Side chains at the interface between a nanobody and ribosomal protein eL27

The surface that this nanobody covers on eL27, a protein of the large ribosomal subunit of Candida albicans, is made of short stretches of strand, the loops beside them, and both ends of the chain. It mixes hydrophobic side chains with positively charged lysine and arginine. All structures and binding effects described here are computed, and none has been measured.

The target sequence is: MAKFIKSGKVAIVVRGRYAGKKVVIVKPHDEGTKSHPFPHAIVAGIERAPLKVTKKMDAKKVTKRTKVKPFVKLVNYNHLMPTRYSLDVESFKSAVTSEALEEPSQREEAKKVVKKAFEEKHQAGKNKWFFQKLHF

The starting nanobody sequence is: QVQLVESGGGLVQAGGSLRLSCAASGFDSDDSDIGWYRQAPGKQRELVAAILDDGYATYADFVEGRFTISRGNAKNTVYLQMNSLSVEDTAVYYCATVLLDESDKMYLYWGQGTQVTVSS

Backbone model:
């Protein structure tokens, strides 16, 4: 049986500040951790979606409009709505850890790594659905 | 055309039970994750339960073991068995799924909802 929460799975946050946002699971903790002894995951998501771009825009304008504002957060499994969709997390997986989230400078460094990875995916045209607002 | 239709709601006394059904069409819901949500008057819509394509189920904290989500023997049907209902469970209940369209846009599809009213 495939696990609900596995690395690379995309989910929707259903509670709190980031309710309605898409996230990707970076590190699942099915049995919890010492500091958080309940099933949870470290997730990465997009707090503010990048602006639309067109083929007629020059490279300078495209770069400015494809900037991504990421977030990284610990989320209880019960506050995630699963989807069947996934994206590759290998480029930032090692920077996004429980320890990094607890230390402000490490948390900011993790966000920078995630931001770069998301901007690279977006600019390459990969996983376009991830960089758009959820549609209703 | 993607469509979800809820049924099974109604009026029930506190402590009672109801079984909600979600009939899906226009996609293979057995290959999709399906969620149940509810919206009480004056409140935001909230997750109740979700079932994955492999049958794994998850529940919101407030369910407290009272509800069970399952897939039916008939294809493209998902149930929510609700036991030990209380007045706080009064809401419109919706089923929902998340799919990509052919233009690679991600949509959250909702049913029309079914009313559940719990009287004391």
């Amino acid at each position: 049986m495939a696990k609900f929460i596995k690395s690379g799975k995309v989910a929707i946050v259903v509670r709190g500040r980031y309710a309605g946002k898409k996230v990707v699971i970076v590190k699942p903790h099915d049995e919890g951790t010492k500091s958080h002894p309940f099933p949870h995951a470290i997730v990465a998501g997009i707090e503010r979606a990048p602006l639309k771009v067109t083929k007629k825009m020059d490279a300078k304008k495209v770069t400015k409009r494809t900037k991504v504002k990421p977030f990284v957060k610990l989320v209880n499994y019960n506050h995630l709505m699963p989807t069947r969709y996934s994206l590759d997390v290998e480029s930032f997986k090692s920077a996004v850890t429980s320890e990094a989230l607890e230390e402000p400078s490490q948390r900011e460094e993790a966000k920078k790594v995630v931001k770069k990875a998301f901007e690279e995916k977006h600019q390459a045209g990969k996983n376009k659905w991830f960089f758009q607002k959820l549609h209703f | 055309q993607v469509q979800l239709v809820e049924s099974g709601g109604g009026l029930v006394q506190a402590g009672g039970s109801l079984r909600l059904s979600c009939a899906a069409s226009g996609f293979d819901s057995d290959d999709s994750d399906i969620g149940w949500y509810r919206q009480a008057p004056g409140k935001q819509r909230e997750l109740v339960a979700a079932i994955l394509d492999d049958g794994y189920a998850t529940y919101a904290d407030f369910v407290e073991g009272r509800f069970t989500i399952s897939r039916g023997n008939a294809k493209n049907t998902v149930y929510l068995q609700m036991n030990s209902l209380s007045v706080e469970d009064t809401a419109v209940y919706y089923c929902a799924t998340v799919l990509l369209d052919e233009s690679d846009k991600m949509y959250l599809y909702w049913g029309q909802g079914t009313q559940v009213t719990v009287s004391s």

Residues are numbered sequentially along each chain, not by an antibody scheme. At the start, the binder's first loop, CDR1, lies against target K9 and P82 to R84, while CDR2 covers target M1, A2, F4 and P82. CDR3 reaches from target M81 and Y85 to W129 and the tail, L134 to F136. Each mutant is made from the running best and compared with it.

The first mutant carries T58→I and K105→Y, and its predicted affinity is flagged as up. In CDR2, binder T58 rests on target F4, whereas isoleucine meets the neighboring I5. In CDR3, tyrosine keeps the lysine's contact with target H135 and adds Q132. Binder L52 also shifts from target F4 to K9. Extra nonpolar surface may help, as may removing a positive charge near a basic target, but neither mutation can be credited separately. This mutant becomes the running best.

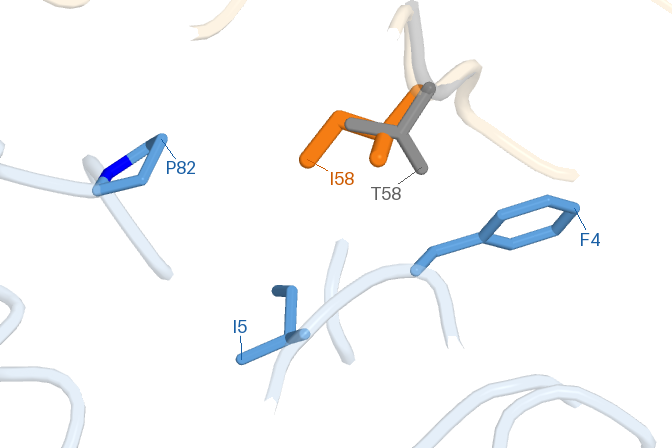
T58→I near target F4, I5 and P82, with the old binder laid onto the new pose, the old side chain in gray, the new one in orange and target residues in blue. Throughout, dashed lines are the polar contacts of just the one model drawn; only those that persist from model to model count as bonds in the text.

Following S32→A, Y56→E, I58→T and Y105→K, predicted affinity increases relative to the running best. Two of these undo the previous mutations, returning binder T58 to target F4 and leaving binder K105 on target H135 alone. Binder residue 32 only grazes target R84, as either serine or alanine. Binder Y56 lies against target K3 and F4, while glutamate keeps just K3, and binder L52 moves onto both. An acid beside a lysine is a plausible source of the gain, though it is not tested alone. The new running best differs from the start only by S32→A and Y56→E.

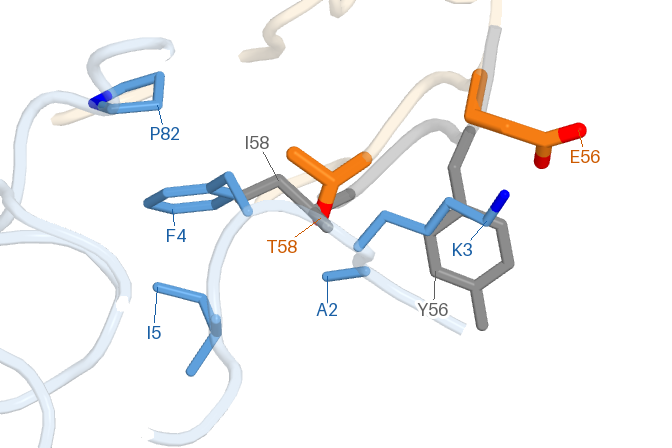
Y56→E and I58→T beside target A2, K3, F4, I5 and P82.

Here is the call for D33→T: predicted binding is about flat. The CDR1 aspartate leans on target R84, and threonine settles against target P82 and T83 instead. Elsewhere, binder D61 gains a backbone hydrogen bond to target N78, while binder D54 loses a salt bridge with target K3 and binder Q44 loses a hydrogen bond to target R15. The gains and losses may roughly cancel. The running best keeps D33.

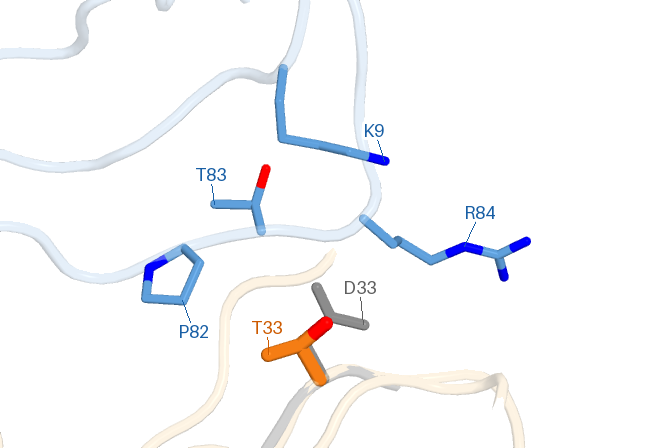
D33→T with target K9, P82, T83 and R84.

Taken on its own, M106→Y appears to disfavor modelled binding strongly. Binder M106, in CDR3, nestles among target K22, Y85, W129 and L134, and its backbone forms a hydrogen bond with that of target H135. The tyrosine mutant cannot be placed reliably on the target, so there are no new contacts to interpret. Methionine is slender and flexible, and a rigid ring probably cannot adapt to the same space. The mutation is dropped.

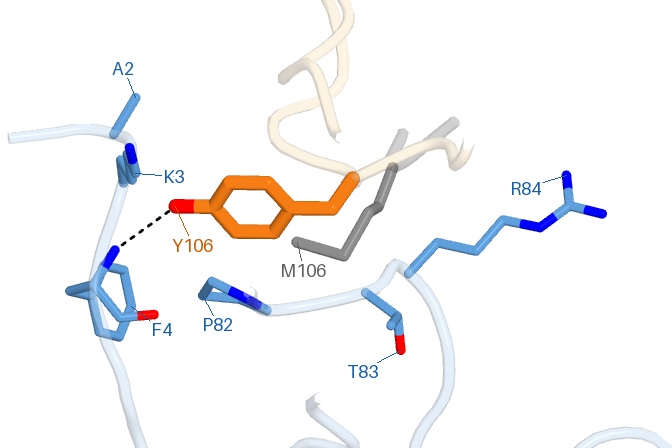
M106→Y, with the old binder laid onto the new pose and target A2 to F4 and P82 to R84 drawn.

Engineered into the running best, D31→Y and M106→T are predicted to loosen binding greatly. Beforehand, binder D31 makes a backbone hydrogen bond to target R84, and M106 occupies its pocket. Afterward, no dependable arrangement of the complex emerges. Threonine is short, branched and polar, so it may leave the pocket unfilled, although the tyrosine at 31 could share the blame. Neither mutation is kept.

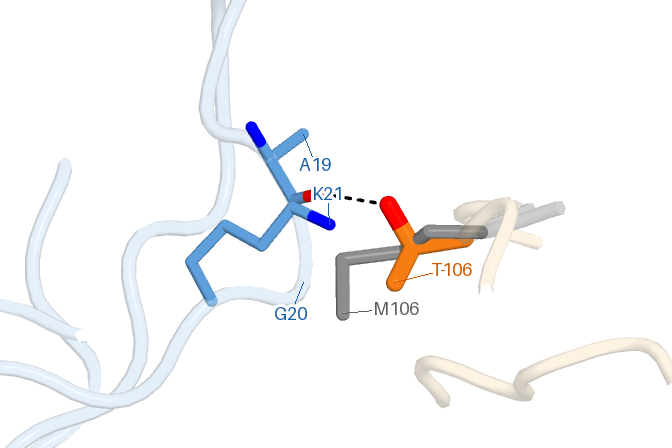
M106→T, with the old binder laid onto the new pose and target A19, G20 and K21 drawn.

For D53→G, the predicted affinity flag points up. Binder D53, in CDR2, forms a salt bridge with target R84, whereas glycine hardly reaches that arginine, and no contact is gained elsewhere. The contacts therefore do not explain the result. Glycine may let the loop adopt a more comfortable shape, and an exposed salt bridge is often worth little because both charges must shed water to form it. G53 joins the running best.

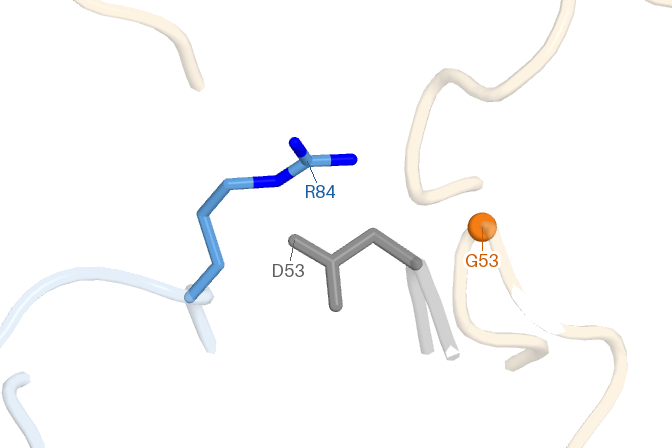
D53→G beside target R84.

With L100→W and M106→F together, computed affinity decreases sharply against the running best. Binder L100 makes a backbone hydrogen bond to target Y85 and lies against both Y85 and W129, the same rings that binder M106 touches. With two aromatic replacements, the binder's position on the target becomes uncertain. Crowding is a reasonable inference, though the mutations are not separated, and hydrophobic character alone does not seem sufficient here. L100 and M106 stay.

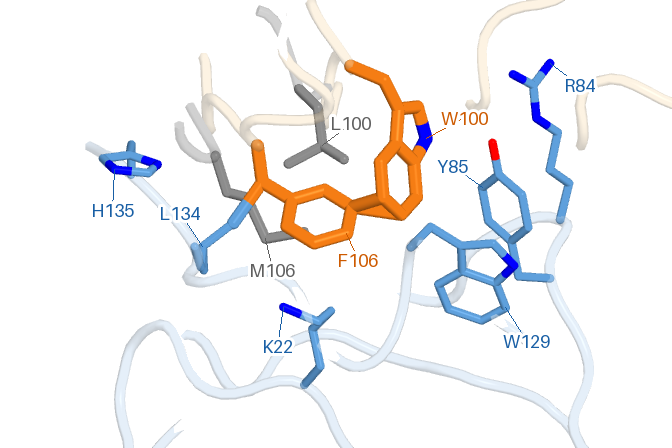
M106→F and L100→W, with the old binder laid onto the new pose, near target K22, Y85, W129 and L134.

The call for L108→V is that predicted binding is up. Leucine and valine at this CDR3 position both touch target M81, L134 and F136, and both pair their backbone with that of target H135. Since the partners are unchanged, any explanation lies in finer detail. Valine is one carbon smaller and favors an extended backbone, so it may fit the hydrophobic patch with less strain while supporting that pairing. V108 is carried forward.

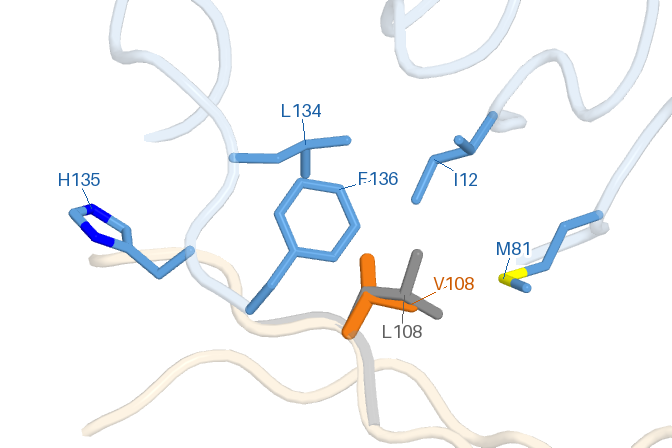
L108→V among target I12, M81, L134, H135 and F136.

By itself, V108→M appears to weigh heavily against predicted binding. Methionine retains all of valine's partners and even reaches target I12. Farther away, however, binder D31 loses its hydrogen bond to target R84, binder D33 trades its salt bridge with R84 for a bond to the backbone, and binder Q44 loses its hydrogen bond to target R15. The longer side chain may nudge the whole nanobody out of position, so an added local contact need not be a benefit. Valine remains.

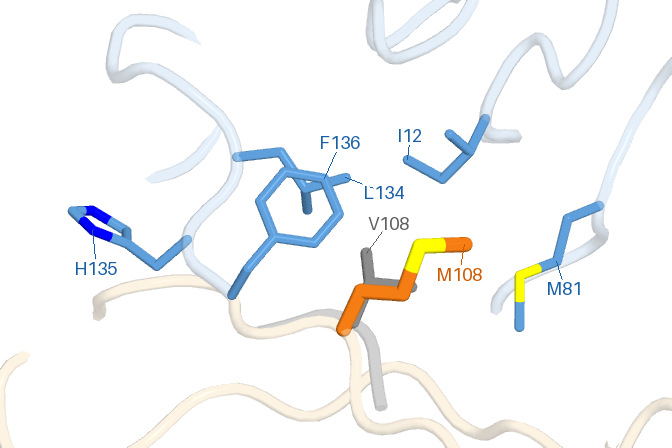
V108→M among target I12, M81, L134, H135 and F136.

Built into the running best, A50→W and Y107→Q loosen modelled binding. In CDR2, binder A50 touches target F4, and tryptophan spreads onto M81 and P82 as well. In CDR3, binder Y107 lies against target H135, whereas glutamine leaves it and only brushes L134. Binder D104 also loses contact with target W129, although some polar contacts appear elsewhere. The cost could come from the missing ring at 107, the added bulk at 50, or both. The pair is set aside.

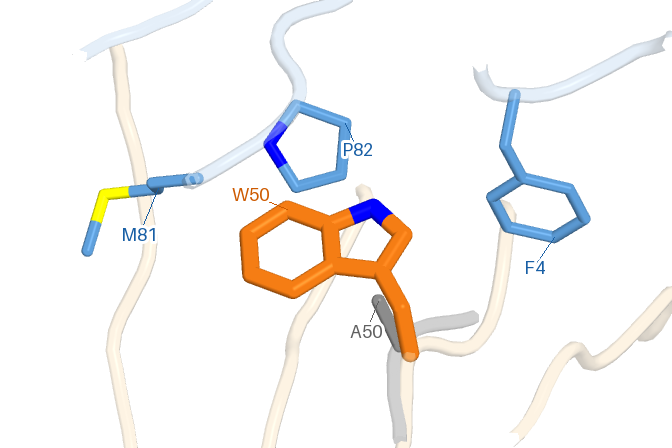
A50→W with target F4, M81 and P82.

The D33→A mutant has its predicted affinity flagged as down. In the current running best, binder D33 touches target F4 and forms a salt bridge with target R84. Alanine keeps F4 and meets target T83, but cannot pair with the arginine. Losing the charge may matter, yet threonine is tolerated here in an earlier background, where D33 makes no such bridge. Either a small polar side chain suffices, or the acid matters more once binder D53 is gone. D33 is retained.

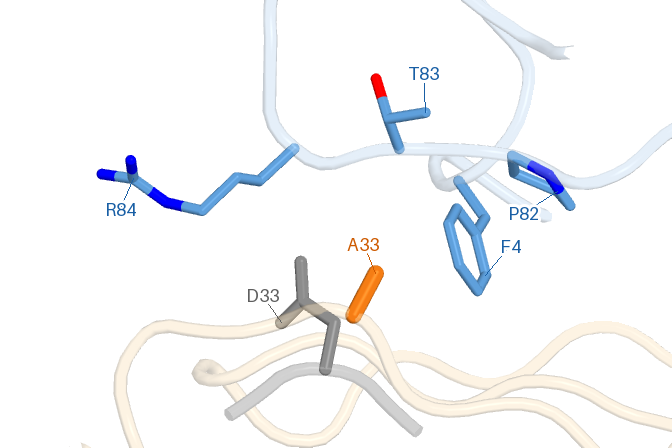
D33→A with target F4, P82, T83 and R84.

After V108→H, with the running best as reference, expected affinity decreases steeply. Histidine keeps the contacts with target M81, L134 and F136 and the backbone bond to H135, but it sets a larger, polar ring against a greasy patch. Binder Q44 loses its hydrogen bonds to target R15 and G16, and the salt bridge to target R84 passes from binder D33 to D31. As with methionine, a poor local fit seems to spread across the interface. The running best is unchanged.

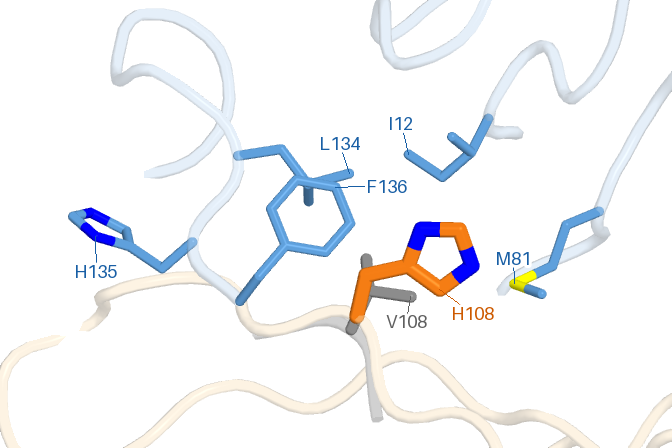
V108→H among target I12, M81, L134, H135 and F136.

For D31→T, L99→I, K105→E and V108→M together, the call is that predicted binding is far down. Binder T31 preserves the backbone bond to target R84, residue 99 stays at the fringe of target Y85, and E105 adds a hydrogen bond to target H135. Binder M108 keeps valine's partners, but framework residues Q44 and E46 lose their polar links to target R15. Because V108→M alone produces a large drop, it is the likeliest cause, without clearing the others. None is adopted.

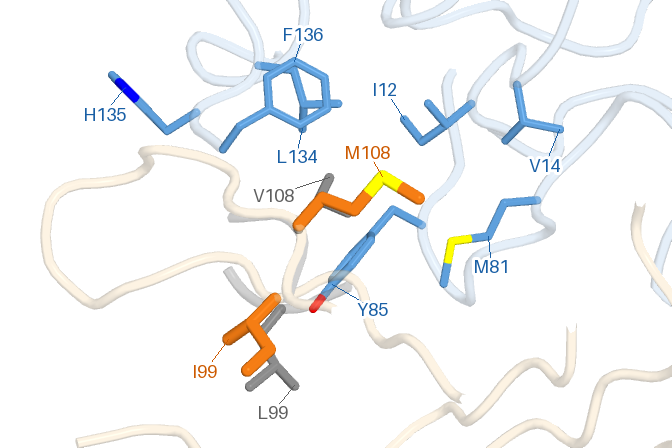
V108→M and L99→I near target I12, V14, M81, Y85 and L134 to F136.

Taken alone, K105→E appears roughly neutral for predicted binding. The binder's lysine rests against target H135, while glutamate hydrogen bonds to it, touches target K133 and forms a salt bridge with target K52. Against this, binder L100 loses its backbone bond to target Y85, and binder V98 leaves target T83. These losses may offset the new charge pair, and K105 stays.

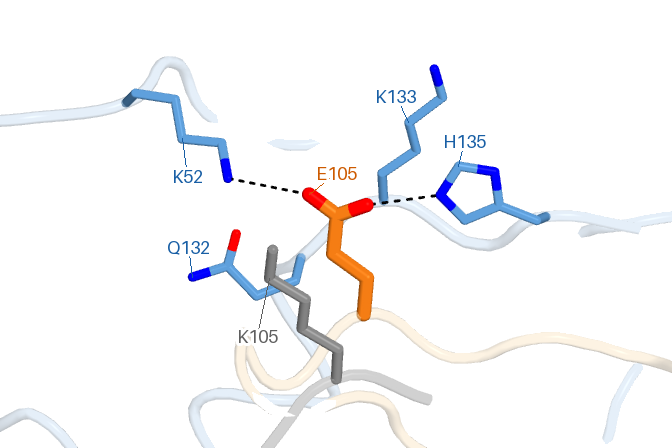
K105→E with target K52, Q132, K133 and H135.

The best design overall carries S32→A, D53→G, Y56→E and L108→V, and is predicted to bind far better than the start, with a confidently modelled interface. Its sequence is: QVQLVESGGGLVQAGGSLRLSCAASGFDSDDADIGWYRQAPGKQRELVAAILGDGEATYADFVEGRFTISRGNAKNTVYLQMNSLSVEDTAVYYCATVLLDESDKMYVYWGQGTQVTVSS

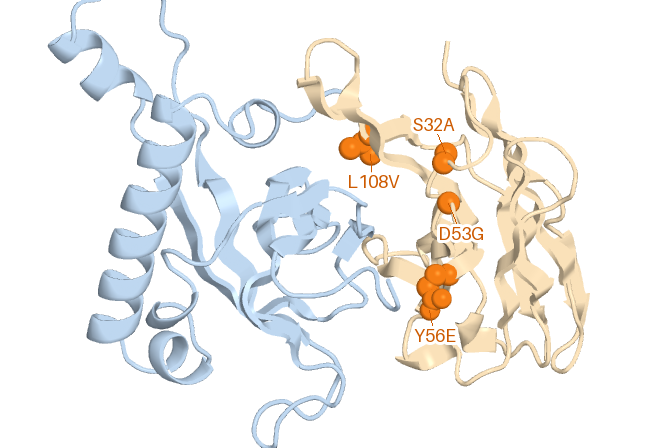
The whole final complex, with the target in pale blue, the binder in pale orange and side chains that differ from the start as orange spheres.

For this target, the predictions favor a CDR3 that pairs its backbone with target H135 through binder positions 106 and 108. They favor flexible methionine at 106, among target K22, Y85, W129 and L134, and compact valine at 108, against target M81, L134 and F136. Binder L100, Y107 and a small A50 are sensible to keep, though each is changed only alongside another mutation.

Around that core, the predictions favor aspartate or perhaps threonine at binder 33 near target R84, glycine at 53, and tentatively glutamate at 56 with alanine at 32. Binder Q44 and E46 meet target R15 in the best design, and binder position 105 accepts either charge. The predictions argue against rings or threonine at 106, methionine or histidine at 108, and alanine at 33, and against judging a side chain simply by how many neighbors it touches.